Client: An aspartate sits beside another acidic residue where a loop runs into a helix on my target, the Acb2/Tad1 hairpin domain-containing protein. My binder is an antibody Fv.

The target sequence, possibly a single domain, is: MTKGEYRVGVTFNPSGDDQVAEIKSAAARLIDLIEGIATHSTSRVAIDDEASRERGRLKALAQTATEEAAMWAVKAATKPNRKEA

The starting Fv is: VH: DVQLQESGPSLVKPSQTLSLTCSVTGDSITNGLWSWIRKFPGNRLEYMGYVFSETFIAYNPSLKSRISITRDTSKNQYYLDLNSVTTEDTATYYCANYSGEYWGQGTLVTVSA VL: DIVLTQSPATLSVTPGNSVSLSCRASQSVGNRLHWYQQKSHESPRLLIKAASELMSGIPSRFSGSGSGTDFTLSINSVETEDFGMYFCQQRYNNPKTFGGGTKLEIK

Predicted starting complex, target first:
Amino acid sequence: MTKGEYRVGVTFNPSGDDQVAEIKSAAARLIDLIEGIATHSTSRVAIDDEASRERGRLKALAQTATEEAAMWAVKAATKPNRKEA
Amino acid sequence: DVQLQESGPSLVKPSQTLSLTCSVTGDSITNGLWSWIRKFPGNRLEYMGYVFSETFIAYNPSLKSRISITRDTSKNQYYLDLNSVTTEDTATYYCANYSGEYWGQGTLVTVSA
Amino acid sequence: DIVLTQSPATLSVTPGNSVSLSCRASQSVGNRLHWYQQKSHESPRLLIKAASELMSGIPSRFSGSGSGTDFTLSINSVETEDFGMYFCQQRYNNPKTFGGGTKLEIK
């Protein structure tokens, strides 16, 4: 299980809804692409510079935002009519 | 661009495992969900399941004890294994992407003694 | 499992006339219904997704309507290349299920 799959909860789709599966697979893939972004430059001082720390922070924000977007998108795709709720 | 092609044996004996390969070109199989569907004599279609990853898979409950769908991303292929086949598993087997937009040509598999 | 009932089983039509094919679900599937065409010796071809969204490259004489349990595929002015099998598929619940098909044939 990749980080993206873990964070979006890809195994939880009890009805098997088509659109939920598509949203979750796309979000998991985006989180995994973000995970692959290098956090250090090709500088020979690569282990603790300001740019590396900033890239790490930006990656974390992007992954959180992707997870949140997936949560809202799934909620939108599965929203029942008020009369049926 | 996206093309799918089924391959595997056309004749399988009862109680054996039916194994098929889908070769995908024009896209990486890591980019989507990939399905197996079969068509029985008499024009009845059955959705068998799909794979996205080793932990993101769904199977038709009627097949769950016998079916396995796996992938090999290095070969850009995904596979169907159906265990303990009977003559009732005789069908044309298709691979397709999840949306149903791209299908392979289909391969007839006959289960006969 | 959600059962999809297609009617009629066979529909004979003279080219140039219009037809409607019915698909009824045993419970609501929202708009999660696809329509496929399958001609002899060919793979299924996705015509309509999500009840009414016409796929790129499909002639505009095809259209889909409905939601919930009752769905219709309409073909205005049937052409000779339109003859073959038509299947609906629900994608709301696992397992995804297909209807039994409607055969469109020349009258």
């Amino acid at each position: 299980m990749t980080k993206g799959e873990y964070r979006v909860g890809v195994t939880f789709n009890p009805s098997g809804d088509d659109q939920v599966a598509e949203i979750k697979s796309a979000a998991a893939r985006l989180i995994d692409l973000i995970e692959g972004i290098a956090t250090h430059s090709t500088s020979r001082v690569a282990i603790d510079d300001e740019a590396s720390r900033e890239r790490g922070r930006l990656k974390a924000l992007a992954q959180t935002a992707t997870e949140e977007a997936a949560m809202w998108a799934v909620k939108a795709a599965t929203k029942p009519n008020r009369k049926e709720a | 661009d996206v093309q799918l092609q089924e391959s595997g044996p056309s004749l399988v004996k009862p109680s054996q495992t039916l194994s098929l390969t889908c070769s995908v070109t024009g896209d990486s199989i890591t980019n989507g969900l990939w399905s197996w569907i079969r068509k029985f004599p008499g024009n009845r279609l059955e959705y068998m399941g799909y794979v996205f990853s080793e932990t993101f898979i769904a199977y038709n409950p009627s097949l769950k004890s016998r079916i396995s769908i796996t992938r090999d991303t290095s070969k850009n292929q995904y596979y169907l294994d159906l265990n303990s086949v009977t003559t009732e598993d005789t069908a044309t087997y298709y691979c397709a992407n999840y949306s149903g937009e791209y299908w392979g040509q289909g391969t007839l598999v006959t289960v006969s003694a | 499992d959600i059962v999809l009932t297609q009617s009629p089983a066979t529909l004979s039509v003279t080219p140039g006339n219009s037809v409607s094919l019915s698909c009824r679900a045993s419970q609501s599937v929202g708009n999660r219904l696809h329509w496929y065409q399958q001609k002899s010796h060919e793979s299924p071809r996705l015509l309509i997704k999500a009840a009414s969204e016409l796929m790129s490259g499909i002639p505009s004489r095809f259209s889909g309507s409905g939601s919930g349990t009752d769905f219709t595929l309409s073909i205005n002015s049937v052409e000779t290349e339109d003859f073959g099998m038509y299947f609906c598929q629900q994608r709301y619940n696992n397992p995804k299920t297909f209807g039994g098909g409607t055969k469109l044939e020349i009258k």

Consultant: That aspartate is D18. H: and L: mark heavy and light chain residues, target residues have no prefix, and numbering is sequential along each chain. All structures and outcomes here are computed, with no experiment behind them. The light chain meets the stretch from S15 to Q19, while the heavy chain covers the helix through R29 and reaches M1, E5 and V10. The starting Fv is our reference until a design beats it.

Client: How would H:Y50→I + H:S99→T + L:R91→Y change engagement with the target?

Consultant: It weakens predicted engagement. H:Y50 and H:S99 only graze A21 and E22, whereas L:R91 holds D18 through a salt bridge, packing and a backbone hydrogen bond. Tyrosine cannot supply that charge, a plausible cause, although the mutations come together and the design has no reliable pose.

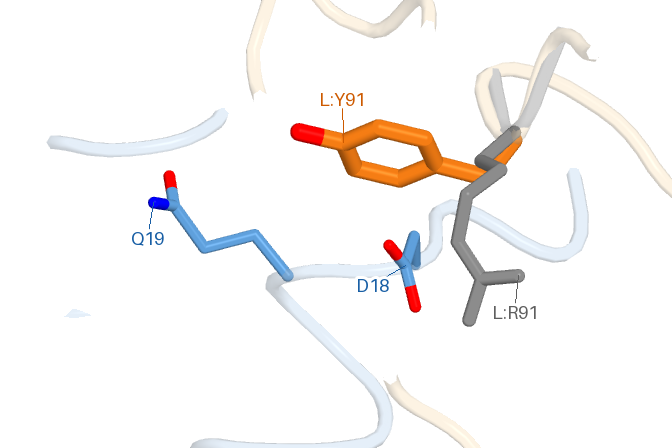
L:R91→Y near D18 and Q19, overlaid on the earlier pose, with the old side chain gray, the new one orange and target residues blue. Here and below, any dashes link polar atoms that lie close in one sampled model; only those that persist from model to model count as bonds in the text.

Client: How does H:F56→M + L:N93→K + L:N94→R compare with the reference in affinity?

Consultant: It is predicted to outperform it by far, and becomes the reference. H:M56 keeps the phenylalanine's contacts with V10, A21 and S25, but not K24. L:R94 retains the backbone bond to S15 and adds packing against G16, while L:K96 loses its bond to G16. Position L:93 just brushes S15 either way. Flexible methionine may fit better, and added positive charge may suit the acidic patch, but the credit is shared.

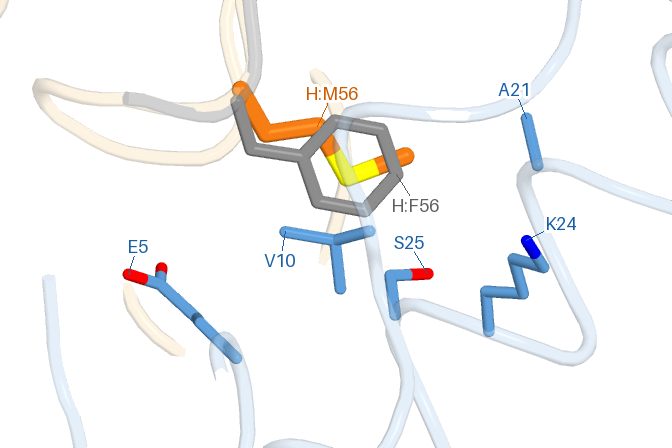
H:F56→M among E5, V10, A21, K24 and S25.

Client: After H:N31→D + H:Y98→V + L:R94→K, does the binder attach better?

Consultant: No, it is modelled to attach far less well, with no dependable placement. In the reference, H:N31 hydrogen-bonds to R29, H:Y98 lies across D18, A21 and E22, and L:R94 rests against G16. Aspartate could in principle pair with R29, and lysine stays positive, so I suspect valine, which is too small to replace the ring.

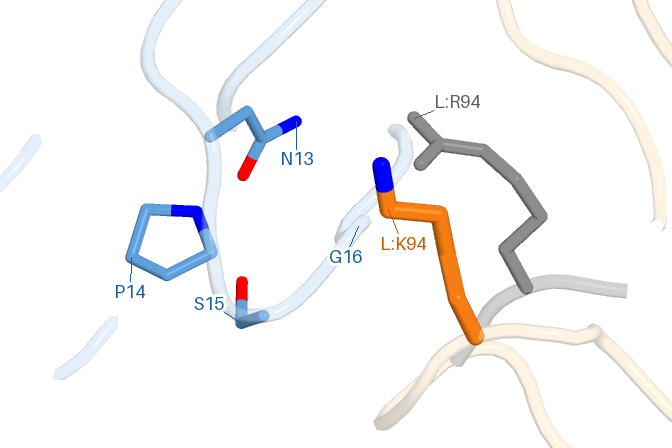
L:R94→K beside N13, P14, S15 and G16.

Client: What does L:R91→H alone do to engagement?

Consultant: It greatly weakens computed engagement. Histidine keeps the backbone bond and packing with D18 but loses the salt bridge, and L:R32 stops packing against Q19. D18 gains a hydrogen bond from H:Y98 and a salt bridge from L:K96, apparently without making up the loss. A shorter, mostly neutral side chain seems a poor substitute here.

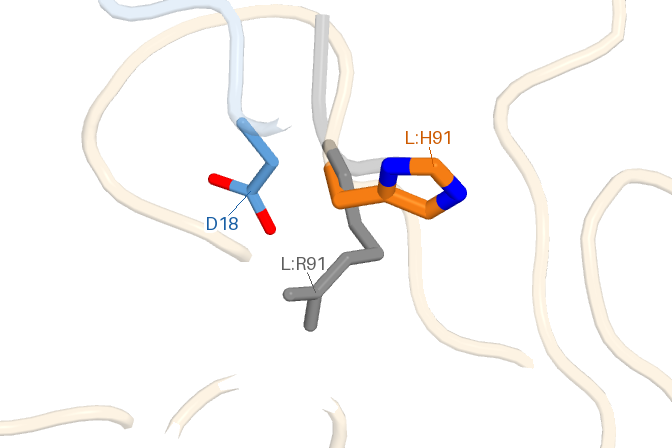
L:R91→H next to D18.

Client: Where does H:N31→S + H:L33→F + H:Y50→L stand against the reference?

Consultant: It falls far short in predicted affinity. Serine may not reach R29 as H:N31 does, phenylalanine may crowd S25 where H:L33 fits, and H:Y50→L removes a ring at the edge of A21. The pose is too uncertain to choose among these explanations.

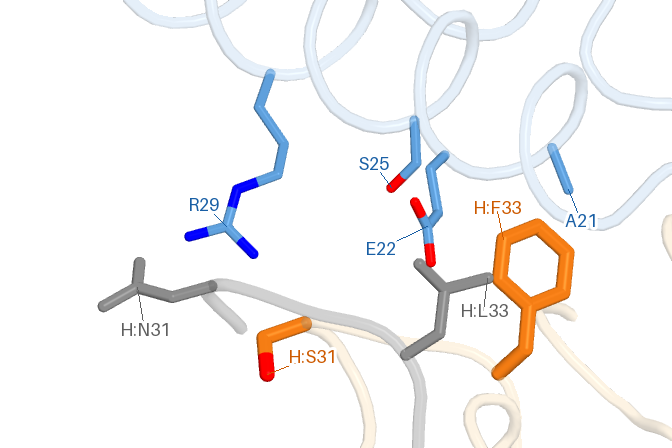
H:L33→F and H:N31→S facing A21, E22, S25 and R29.

Client: Does H:S99→Q + L:R94→G + L:K96→T improve attachment?

Consultant: No, expected attachment is much poorer, and the binder has no trustworthy position. H:S99 and L:K96 make only marginal contacts in the reference, while L:R94 lies along S15 and G16. Removing two positive charges near the acidic patch could matter, as could glycine loosening CDR-L3.

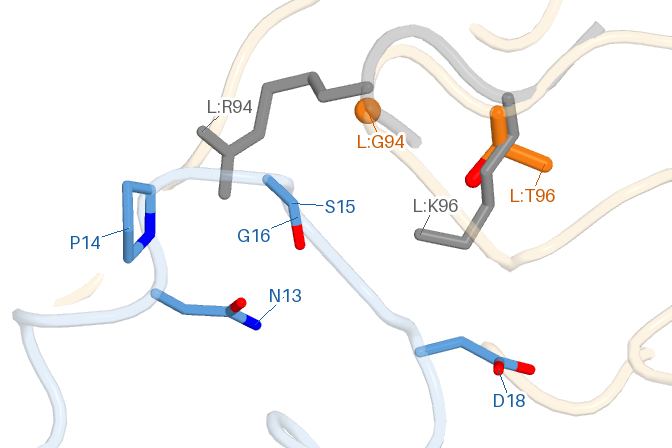
L:R94→G and L:K96→T overlaid on the earlier pose, near N13 to G16 and D18.

Client: How would L:R32→N affect engagement?

Consultant: It sharply weakens modelled engagement, leaving no credible pose. This CDR-L1 arginine forms a salt bridge with D17, packs against Q19, and hydrogen-bonds to Q19 and the A77 backbone. Asparagine can hydrogen-bond too, but probably lacks the reach and charge to tie these together.

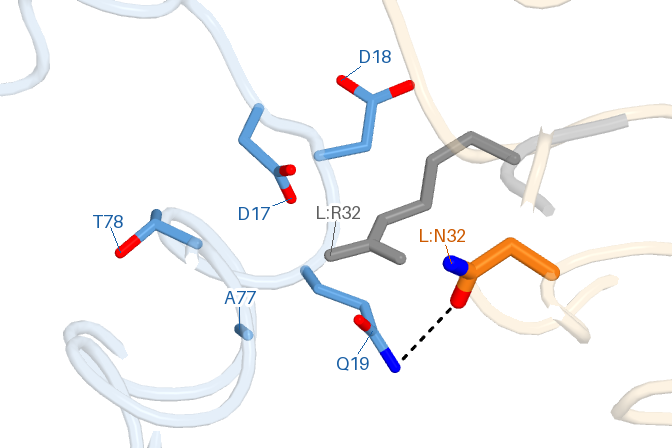
L:R32→N near D17, D18, Q19, A77 and T78.

Client: How does H:N31→F + L:R91→Y + L:K93→E compare?

Consultant: Its predicted affinity is far below the reference's, and its placement is unresolved. The new side chains can reproduce neither the H:N31 hydrogen bond to R29 nor the L:R91 salt bridge to D18. L:K93 hardly meets S15, but glutamate there brings negative charge toward an acidic region. Any of these could contribute.

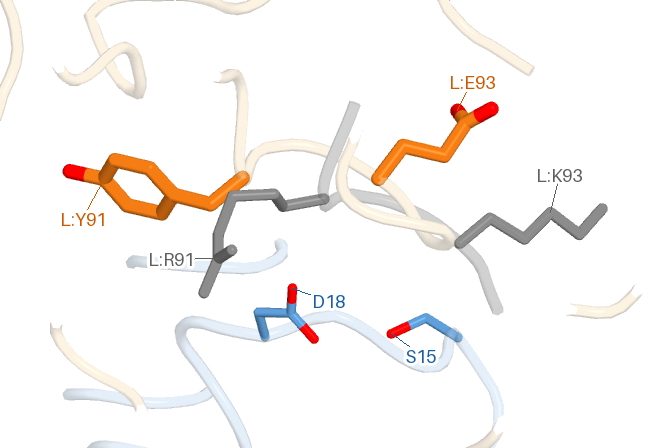
L:R91→Y and L:K93→E with S15 and D18.

Client: Does the binder attach better with H:M56→E + L:R32→N + L:R91→Q?

Consultant: No, far less well in the prediction, which settles on no clear pose. Neutral amides replace the arginines paired with D17 and D18, and a charge replaces the methionine lying against nonpolar V10 and A21. L:R32→N is very damaging alone, so this says little about the other mutations.

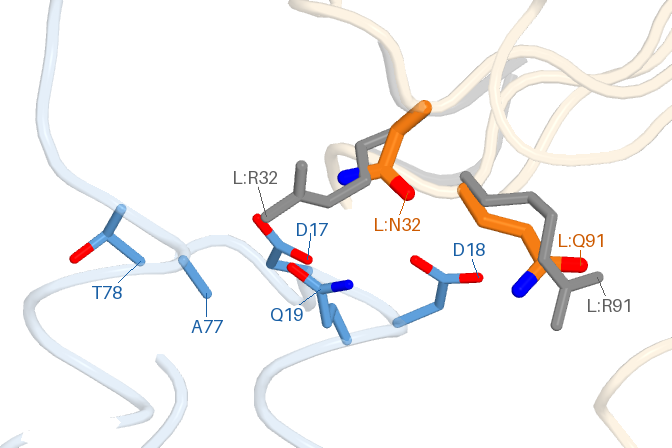
L:R32→N and L:R91→Q overlaid on the earlier pose, near D17, D18, Q19, A77 and T78.

Client: How would L:Y92→R change engagement?

Consultant: It strengthens predicted engagement, and this design becomes the reference. Tyrosine offers a backbone hydrogen bond to D17. Arginine keeps that and adds a salt bridge to D17 and a hydrogen bond to S15. The acidic loop appears to have room for another positive partner.

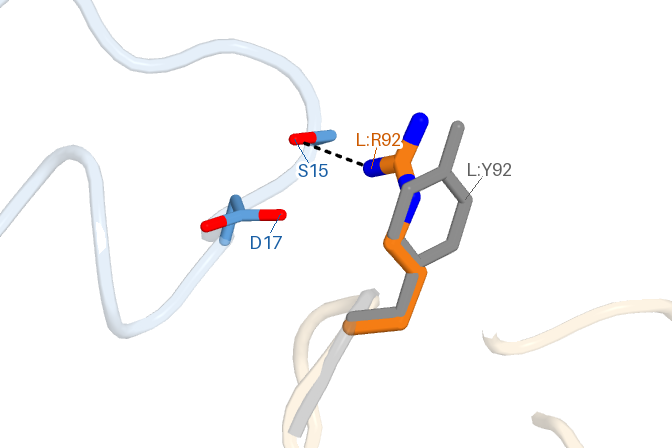
L:Y92→R beside S15 and D17.

Client: How does L:V29→I measure up in affinity?

Consultant: It closely matches the reference in the prediction, so it is not adopted. Neither side chain makes lasting contact with the target, and an extra carbon at this CDR-L1 position seems to matter little.

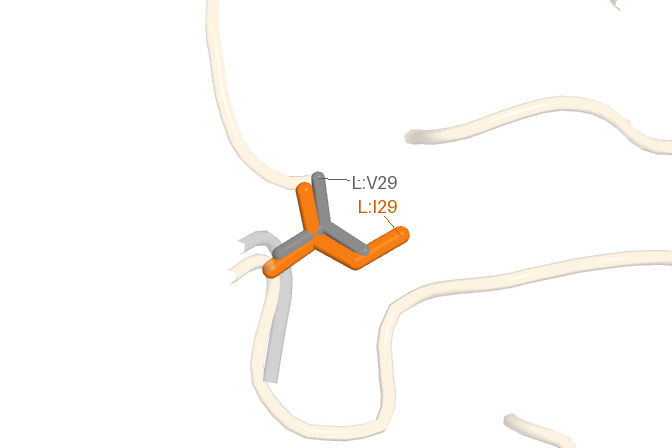
L:V29→I, with no target residue near enough to draw.

Client: Is attachment better after H:L33→N + L:R32→G + L:R94→Y?

Consultant: No, computed attachment is far poorer, with no reliable pose. L:R32 now bridges both D17 and D18, besides holding Q19 and A77, and glycine has no side chain to do so. H:L33→N also puts a polar group where leucine meets S25, and L:R94→Y removes a charge beside S15. The L:R32 loss may well be enough.

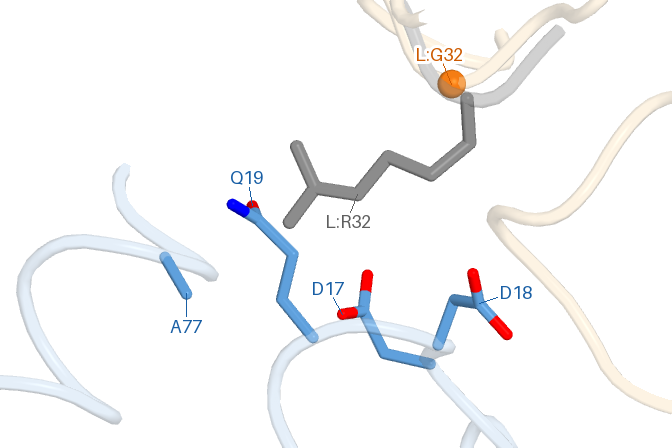
L:R32→G near D17, D18, Q19 and A77.

Client: What happens to engagement with H:S53→N + H:T55→W + L:R92→I?

Consultant: It is predicted to weaken greatly, and the pose becomes uncertain. H:S53 and H:T55 both hydrogen-bond to E5, and H:T55 also touches M1. Larger residues may not fit where these small hydroxyl side chains sit. Isoleucine, meanwhile, cannot make the side-chain bonds of L:R92 to S15 and D17.

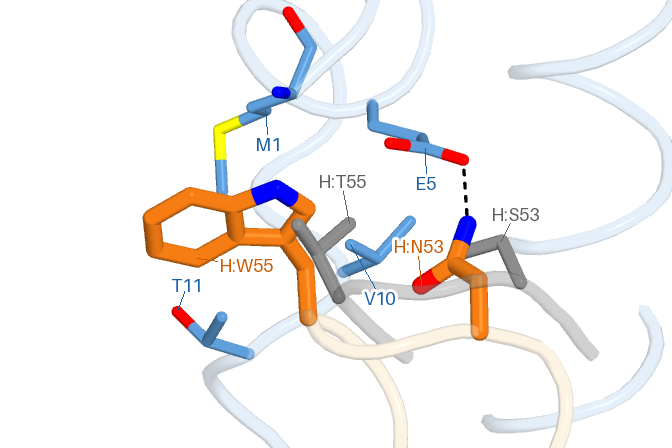
H:T55→W and H:S53→N near M1, E5, V10 and T11.

Client: How does H:A58→E + L:V29→I + L:G30→S compare with the reference?

Consultant: It outperforms it in predicted affinity and takes its place. H:E58 skims N13 and G16, where alanine makes no steady contact, and L:R94 gains a hydrogen bond to the P14 backbone. Both light chain positions stay off the target, and L:V29→I alone changes little. Glutamate or serine may steady nearby loops, but the contacts do not fully explain the gain.

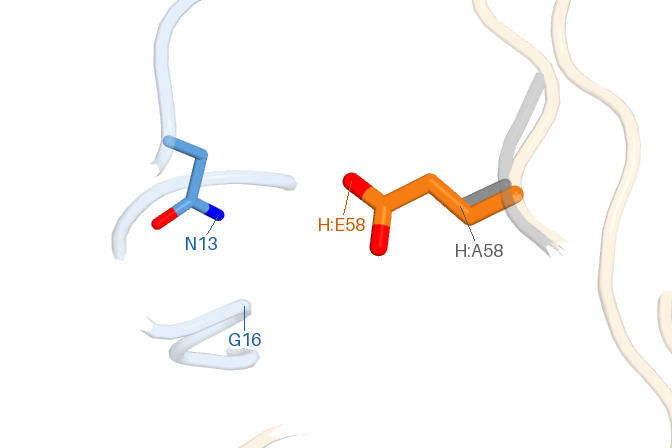
H:A58→E near N13 and G16.

Client: Does H:M56→F + H:G100→L + L:R92→Y make it attach better?

Consultant: No, it is modelled to attach much less well. L:Y92 only grazes S15 to D17, losing the arginine's bonds, and L:R32 loses its bridge to D18. The hold of H:T30 and H:N31 on R29 also loosens, though L:K96 gains contacts with G16 and D18. H:F56 touches the same residues as methionine, and position H:100 stays clear of the target. Undoing L:Y92→R probably explains part of the drop.

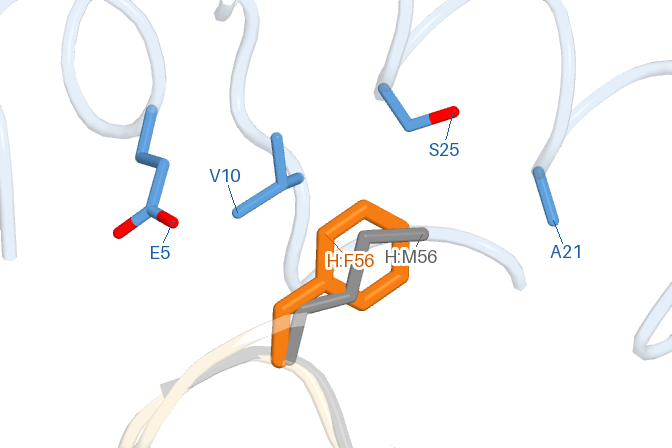
H:M56→F among E5, V10, A21 and S25.

Client: How would H:F52→W alter engagement?

Consultant: It weakens expected engagement by a wide margin. Phenylalanine rests against S25 and R29, whereas tryptophan meets V10, K24 and S25. H:M56 picks up T11, but the H:T30 bond to R29, the H:L33 contact with S25 and the H:S53 bond to E5 all disappear. The larger ring seems to displace its neighbors.

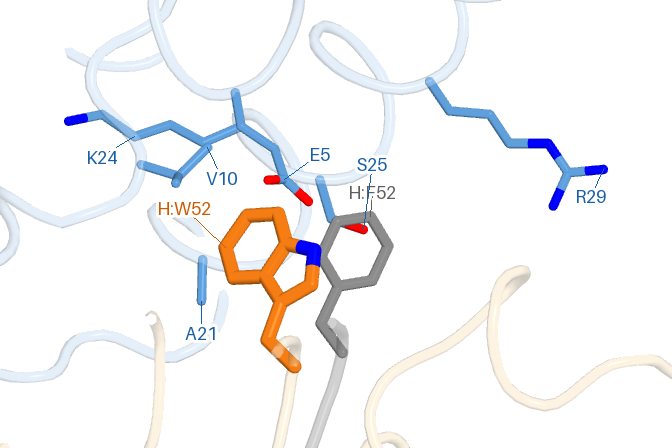
H:F52→W among E5, V10, A21, K24, S25 and R29.

Client: Where does H:N31→F + H:M56→F + L:R94→N rank?

Consultant: Far below the reference in predicted affinity. H:F31 still lies against R29 but cannot hydrogen-bond to it. L:N94 keeps the backbone bond to S15 while losing the arginine's bonds to the N13 and P14 backbone and its packing against G16. New contacts from H:F56 to K24, H:L33 to E22 and L:K96 to G16 apparently do not compensate.

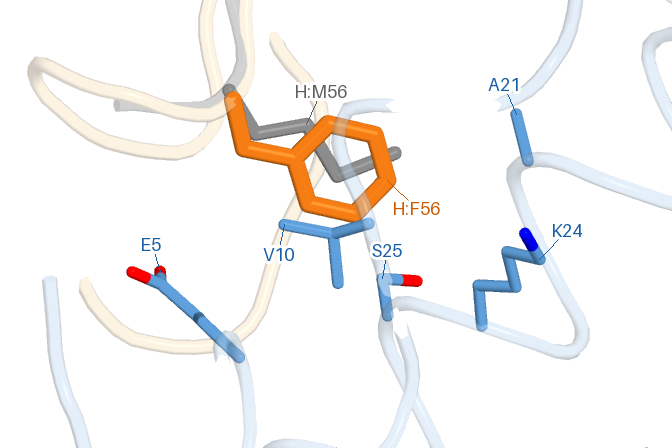
H:M56→F with E5, V10, A21, K24 and S25.

Client: After H:E58→K + H:S99→E + L:R94→I, does it attach better?

Consultant: No, computed attachment is poorer. H:E99 puts a negative charge close to E22, which serine merely brushes, so repulsion is likely. L:I94 keeps the S15 and G16 contacts but cannot donate arginine's hydrogen bonds to N13 and P14. H:K58 glances off T11 instead of N13 and G16. Their separate effects are unknown.

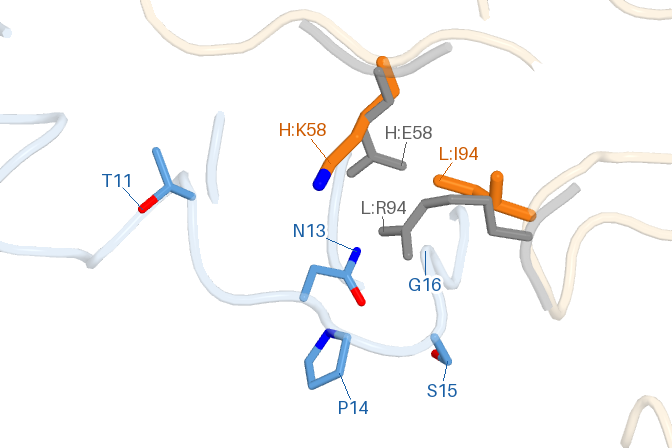
L:R94→I and H:E58→K near T11 and N13 to G16.

Client: Which design is best overall?

Consultant: The one carrying H:F56→M + H:A58→E + L:V29→I + L:G30→S + L:Y92→R + L:N93→K + L:N94→R. It is predicted to bind far better than the starting Fv, with a confidently modelled interface.

Its sequence is: VH: DVQLQESGPSLVKPSQTLSLTCSVTGDSITNGLWSWIRKFPGNRLEYMGYVFSETMIEYNPSLKSRISITRDTSKNQYYLDLNSVTTEDTATYYCANYSGEYWGQGTLVTVSA VL: DIVLTQSPATLSVTPGNSVSLSCRASQSISNRLHWYQQKSHESPRLLIKAASELMSGIPSRFSGSGSGTDFTLSINSVETEDFGMYFCQQRRKRPKTFGGGTKLEIK

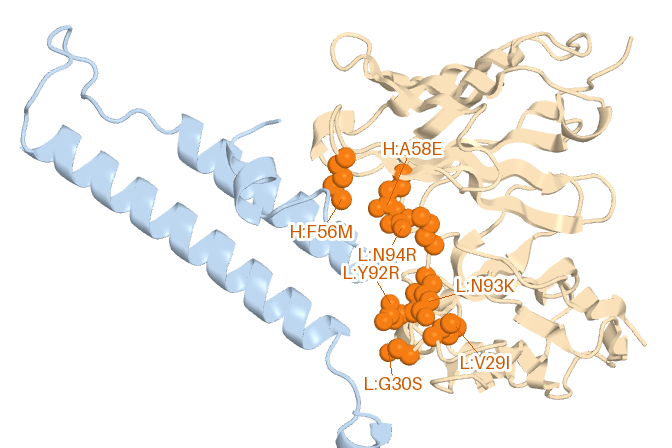
The final complex, with the target pale blue, the binder pale orange and side chains that differ from the start as orange spheres.

Client: What does this target want from a binder?

Consultant: The predictions favor long, positive side chains around D17 and D18. Arginines at L:32, L:91 and L:92 have the clearest support, each from a single mutation. L:R94 adds hydrogen bonds to the loop backbone at N13 and P14, though it only ever changes alongside other positions.

On the heavy chain, they favor nonpolar contact along the helix, from H:L33, H:F52, H:M56 and H:Y98. Small polar side chains sit at the edges, with H:N31 meeting R29 and H:S53 and H:T55 meeting E5. Of these heavy chain positions, only H:52 is tested alone.

They argue against shortening or neutralizing the arginines and against enlarging H:F52 to tryptophan. More tentatively, avoid an acid next to E22 and bulky rings in place of the small hydrogen-bonding residues.